Scientist: A phenylalanine closes the chain of our target, a galectin from Helicoverpa, and forms part of the site our nanobody is modelled against.

The target sequence is: MAAIDNTMKLLIKFPDGVYNGIKITVKGNIPSNAVRFAINLLCGSSTIEPEDIAFHLCPRFKEGRVVRNSRSHKEFKDEESAGGNPLSPGSSVEIEIECTDSAFKVKLNGSSFCEFKHRLPFDRITHLDVDGDLKLSHISF

The starting nanobody is: QVQLVESGGGLVQAGGSLRLSCAASGFTSPILIMAWYRQAPGKEREWVAAIFVGNGSTKYADSVKGRFTISRDNAKNTVYLQMNSLKPEDTAVYYCYVVSQYQYWGQGTQVTVSA

Folding the sequences together gives this model.
């Protein structure tokens, strides 16, 4: 009897991939000293090279904004950051990302926050990554 | 140390049933997802069933829907896979998969379904 302790970064495979209508829910507690956290929809699982990111969602508390972007060919592209940051360090959060045919629709704590038009095909997405200053309590999709 | 202990595999005739168990211990962060994957000879590892611990919802691969049931004993951090109406195509090594701070894999348990 044995378990293999896998120390790889948190990378959660989408067993059915990402499709029109999938809703990804992430809940957690934001530490009082939080600087930033990110949810990444990755096109691969490499821990050695930067994978393409179809959707990068990054609340940045020191900057007062929530950054939305993509990464392709190892480079982040044009940032979208309108709408400020309704999240606060020291509070809980529920983030819903819905994939539609045209965009990712984001709700923060039940309120619509932004849409991010697809830059990469969403059927390339294979993994969910959650990184940074968020203590996860729930993931579903 | 984190441990995943799988049990319940074996040899069974087509049409039969088996129940797999995976006992999870040593976690210091919340368990978010418990699941079963399988790998047949010469094939890639594929998911079979998952349970999302936070809301109790379950998902199944199309190939096992209606035959397999994933369930969890909340008190013991143990996930089960009840496999009914087994087919030779279900022959594989079955792996426990747990997501918490990281993703964790068990060593696997062999299930062999004879015609």
């Amino acid at each position: 009897m044995a378990a293999i302790d896998n120390t790889m970064k948190l990378l959660i495979k989408f067993p059915d991939g990402v499709y029109n209508g999938i809703k990804i829910t992430v809940k957690g507690n934001i530490p009082s000293n939080a600087v930033r956290f990110a949810i990444n929809l990755l096109c691969g699982s490499s821990t050695i090279e930067p994978e393409d990111i179809a959707f990068h969602l990054c609340p940045r508390f020191k900057e007062g904004r929530v950054v939305r972007n993509s990464r392709s060919h190892k480079e982040f592209k044009d940032e979208e950051s309108a709408g400020g940051n309704p999240l606060s360090p020291g509070s809980s959060v529920e983030i819903e990302i819905e994939c539609t045919d045209s965009a990712f629709k984001v709700k923060l704590n039940g309120s619509s926050f932004c849409e991010f038009k697809h830059r990469l095909p969403f059927d390339r997405i294979t993994h969910l990554d959650v990184d940074g200053d968020l203590k996860l309590s729930h993931i579903s999709f | 140390q984190v441990q995943l202990v799988e049990s319940g595999g074996g040899l069974v005739q087509a049409g039969g049933s088996l129940r797999l168990s995976c006992a999870a211990s040593g976690f210091t962060s919340p368990i978010l997802i418990m699941a079963w994957y399988r790998q047949a000879p010469g094939k890639e590892r594929e998911w079979v069933a998952a349970i999302f611990v936070g809301n109790g919802s379950t998902k199944y691969a199309d190939s096992v829907k209606g035959r397999f049931t994933i369930s969890r004993d909340n008190a013991k951090n143990t996930v089960y896979l009840q496999m009914n109406s087994l087919k030779p195509e279900d022959t594989a090594v079955y792996y426990c998969y747990v997501v918490s701070q990281y993703q964790y894999w068990g060593q696997g348990t062999q299930v062999t379904v004879s015609a």

How do they meet?

Colleague: That phenylalanine is F141. Binder F52 lies against target I139, S140 and F141, while binder K59 hydrogen-bonds to the F141 backbone. Binder L32 covers the target strand at L136, S137 and I139, and binder V99 and Q103 meet another strand at I12 and L11, respectively. Numbering runs sequentially along each chain, without an antibody scheme. All structures and binding effects here are computed, not measured, and may be mistaken.

Scientist: What happens in the first round, with F to K at position 52 and G to I at position 54, both in CDR2?

Colleague: The pair is predicted to bind far more weakly than the starting design, which remains our reference. A flexible, charged chain replaces the ring beside target F141, and a branched side chain replaces a glycine that grazes target H138. No reliable binding arrangement emerges, and the two effects cannot be separated.

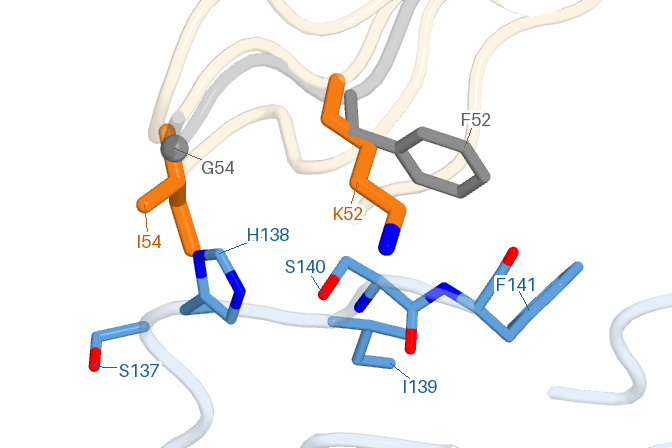
F to K at position 52 and G to I at position 54 are overlaid on the earlier pose beside target S137 to F141, with old side chains gray, new ones orange and target residues blue. Only one of the repeated predictions is pictured each time, with dashes for its possible hydrogen bonds; a bond that most other predictions lack is treated as absent in the text.

Scientist: What about Y to N at position 104, in CDR3?

Colleague: Predicted binding is about the same, so the reference stands. The tyrosine only brushes target I4, and asparagine finds no lasting partner. The hydrogen bond to the target's L11 backbone passes from binder Q103 to Y97, perhaps an even trade.

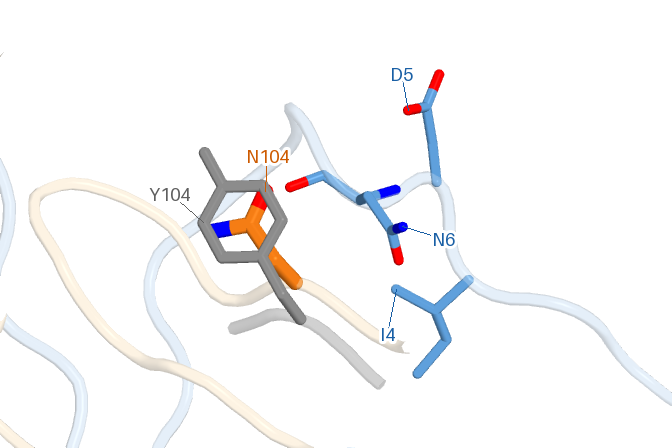
Y to N at position 104 is shown with target I4, D5 and N6.

Scientist: And V to P at position 99, also in CDR3?

Colleague: That variant is predicted to bind more weakly. Valine makes a nonpolar contact with target I12, whereas the proline variant cannot be placed with confidence. Proline restricts the backbone and lacks an amide hydrogen, so it may distort the loop.

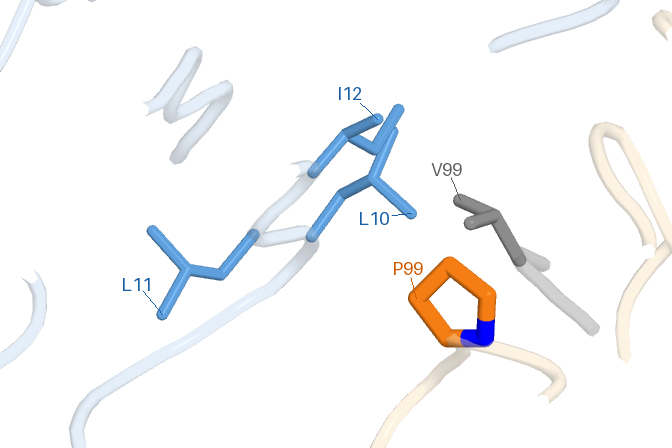
V to P at position 99 appears with target L10, L11 and I12.

Scientist: How does I to V at position 33, in CDR1, fare?

Colleague: It is predicted to bind far more weakly, with no dependable pose. The isoleucine touches target I12 and I139 only lightly, so the contacts don't explain such a large cost for one carbon.

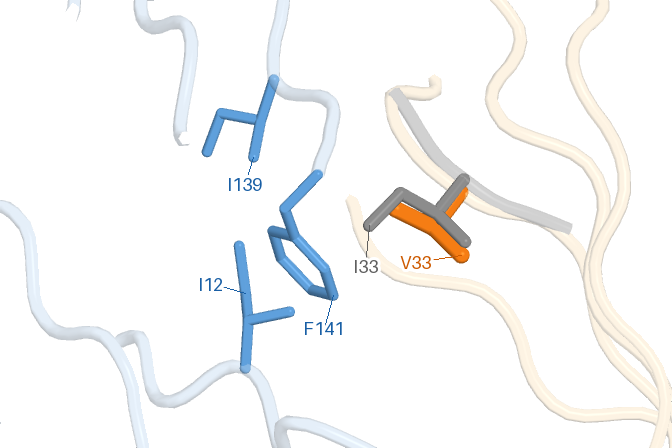
I to V at position 33 is drawn with target I12, I139 and F141.

Scientist: And I to A at position 33?

Colleague: This too is predicted to bind much more weakly, and its placement is uncertain. Both shorter side chains do poorly, suggesting that isoleucine's bulk supports the loop or fills space near target I12 and I139.

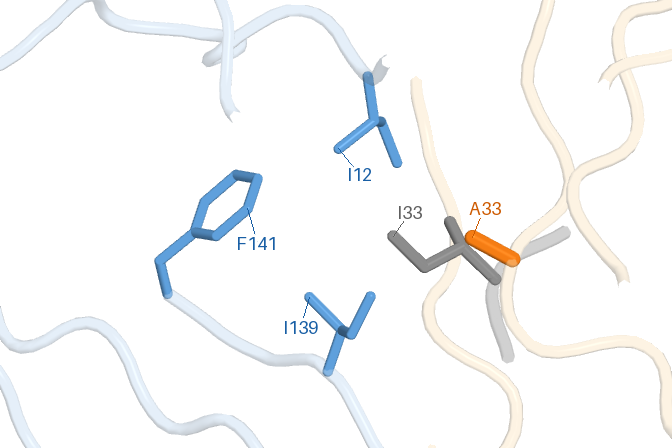
I to A at position 33 is drawn with target I12, I139 and F141.

Scientist: What does G to E at position 54 do?

Colleague: The nanobody is predicted to bind far more weakly and has no clear position on the target. There may be little room beside target H138, or the turn may need glycine's flexibility. Either would also fit the earlier isoleucine here.

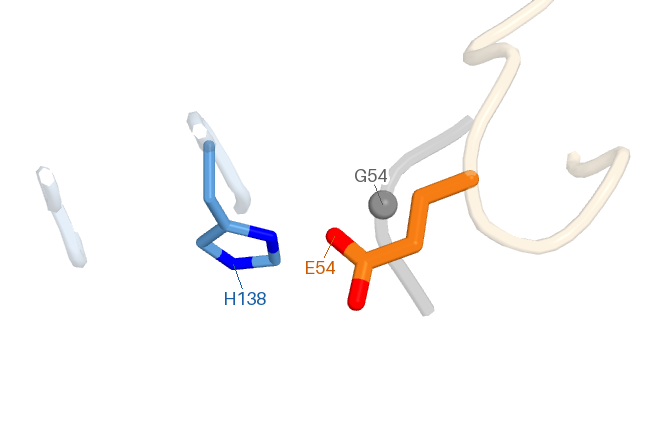
G to E at position 54 appears beside target H138.

Scientist: What about S to E at position 29, in CDR1?

Colleague: It is predicted to bind more tightly and becomes the reference. Serine has no consistent partner, while the longer glutamate just reaches target K135. Attraction between opposite charges plausibly helps, even though binder N55 loosens against target H138 and binder Q103 loses its hydrogen bond to target L11.

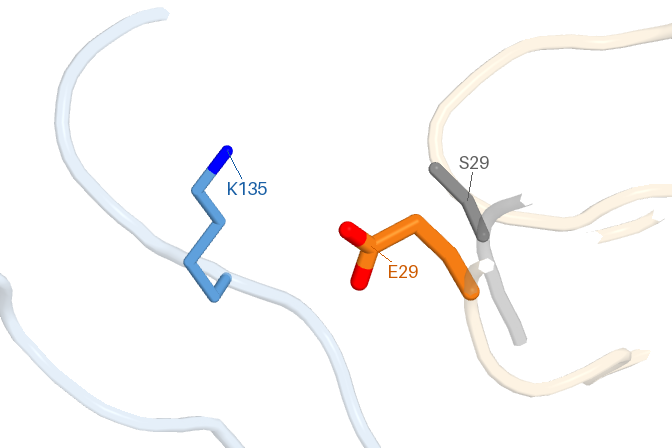
S to E at position 29 is shown with target K135.

Scientist: With E29 in place, what comes of Y to N at position 102, in CDR3?

Colleague: This design is predicted to bind more tightly, and it takes over as the reference. Tyrosine skims target T7, M8 and L10, and asparagine similarly skims N6, M8 and L10. The benefit may arise elsewhere, since binder E29 now forms a salt bridge with target K135 and binder Q101 settles against target L136.

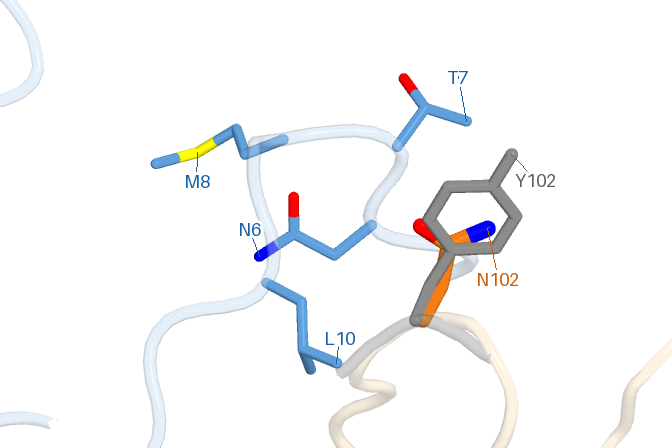
Y to N at position 102 appears with target N6, T7, M8 and L10.

Scientist: How about F to I at position 52 together with Q to F at position 101?

Colleague: Together they are predicted to bind far more weakly, leaving no trustworthy pose. In the reference, F52 rests on target S140 and F141. Q101, in CDR3, lies against target K135 and L136 and hydrogen-bonds to the L136 backbone. Disturbing either patch could be responsible.

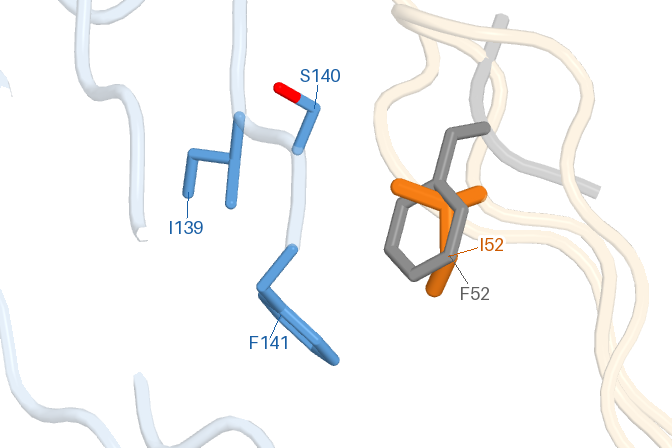
F to I at position 52 is shown with target I139, S140 and F141.

Scientist: And Q to W at position 101 alone?

Colleague: It is predicted to bind much more weakly. Its contacts cannot be read reliably, but in this setting a bulky ring may not fit where slender glutamine meets target K135 and L136.

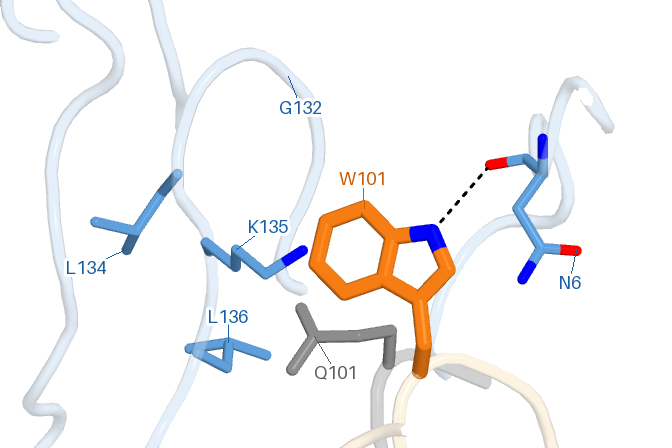
Q to W at position 101 is drawn with target N6, G132, L134, K135 and L136.

Scientist: What follows from L to R at position 32, in CDR1, plus N to Q at position 102?

Colleague: The variant is predicted to bind far more weakly, without a settled pose. Arginine brings charge to where leucine covers the target's nonpolar L136 and I139. That seems costlier than lengthening the lightly engaged N102, but this round isolates neither substitution.

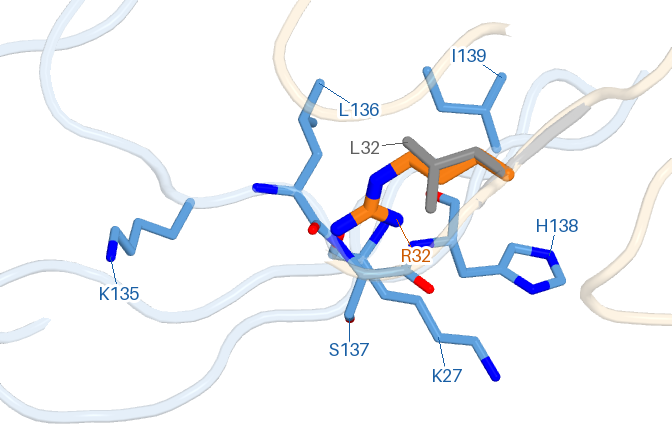
L to R at position 32 is overlaid on the earlier pose near target K27 and K135 to I139.

Scientist: What about N to S at position 102?

Colleague: Predicted binding hardly changes, and the reference keeps N102. Serine brushes target T7 and L10, where asparagine brushes N6, M8 and L10. Either small polar residue seems acceptable at this edge.

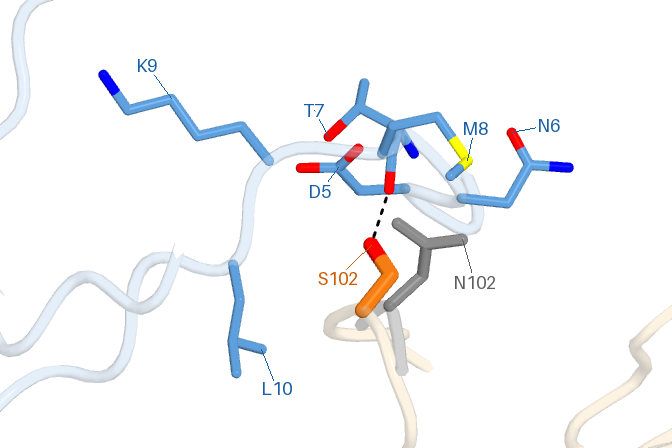
N to S at position 102 appears with target D5 to L10.

Scientist: And L to T at position 32 with Y to G at position 104?

Colleague: That combination is predicted to bind far more weakly, and its placement is unresolved. Threonine offers less nonpolar surface to target L136 and I139, while glycine removes a ring that grazes target I4 and N6 and may loosen CDR3. Both rounds replacing L32 fare poorly, though each includes a second substitution.

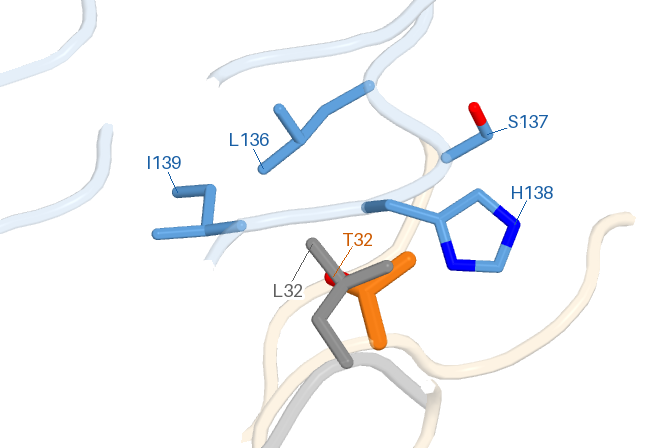
L to T at position 32 is shown with target L136 to I139.

Scientist: How does F to L at position 52 compare?

Colleague: With leucine, the nanobody is predicted to bind more weakly. It keeps contact with target F141 but loses S140, and a new contact between framework W47 and target K13 apparently doesn't compensate. The broad aromatic ring probably covers the target's chain end better.

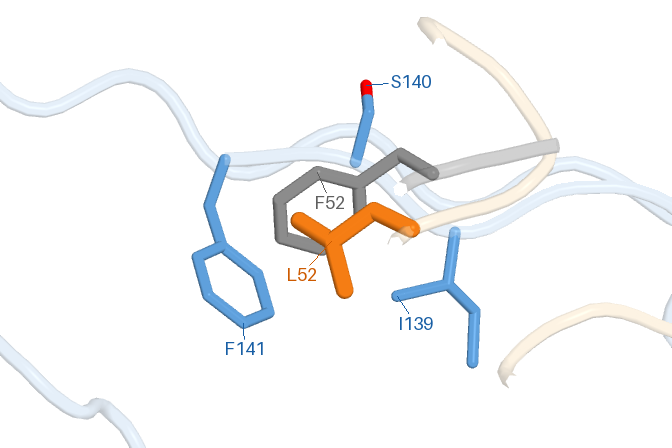
F to L at position 52 is drawn with target I139, S140 and F141.

Scientist: What about N to K at position 55, in CDR2, with Q to W at position 101?

Colleague: This pair is predicted to bind far more tightly and becomes the reference. Where asparagine only grazes target H138 and S140, lysine rests against S140. Tryptophan lies on target M8 and K135, and the hydrogen bond to the L136 backbone persists. The pose shifts, pressing binder P30, L32 and I33 against target S137, H138 and F141, respectively. The E29 salt bridge is lost, as is binder I33's contact with target I12.

Tryptophan alone is predicted to weaken binding greatly, so the shift may be what accommodates it. Lysine never appears alone, so the credit belongs to the pair.

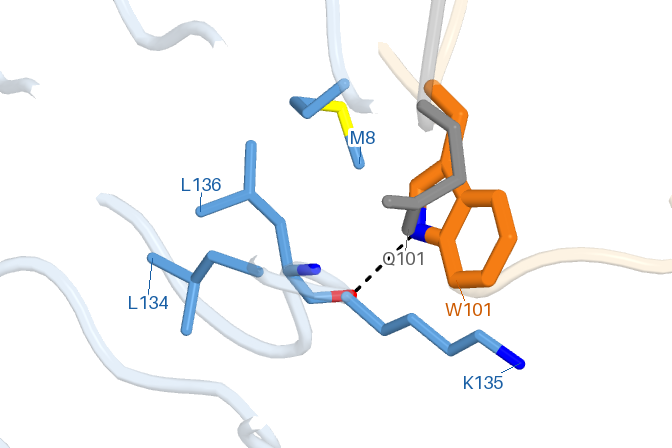
Q to W at position 101 appears with target M8, L134, K135 and L136.

Scientist: Which design is best overall?

Colleague: That one, carrying E29, K55, W101 and N102, is predicted to bind far more tightly than the start, with a confidently modelled interface. Its sequence is: QVQLVESGGGLVQAGGSLRLSCAASGFTEPILIMAWYRQAPGKEREWVAAIFVGKGSTKYADSVKGRFTISRDNAKNTVYLQMNSLKPEDTAVYYCYVVSWNQYWGQGTQVTVSA

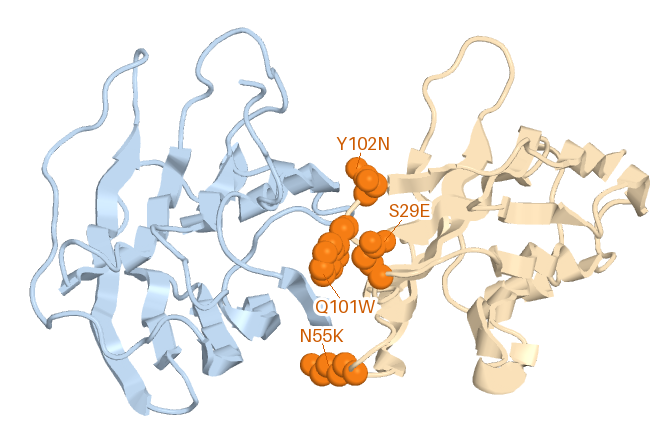
The whole final complex shows the target in pale blue and the binder in pale orange, with side chains that differ from the start as orange spheres.

Scientist: So what does this target want from a binder?

Colleague: The predictions favor nonpolar cover from target L136 to F141, supplied by binder L32, a full-length I33 and an aromatic F52, with binder V99 against target L10 and I12. Binder K59, W101 and Q103 add hydrogen bonds to the target backbone at F141, L136 and L11, respectively.

They also favor K55 and W101 together, a small polar residue at binder position 102, and glutamate at 29, although its salt bridge is absent from the final pose. They argue against shortening I33, removing the ring at 52, putting proline at 99 or introducing W101 alone. Keeping G54 and L32 also looks prudent, though the evidence for L32 comes only from paired substitutions.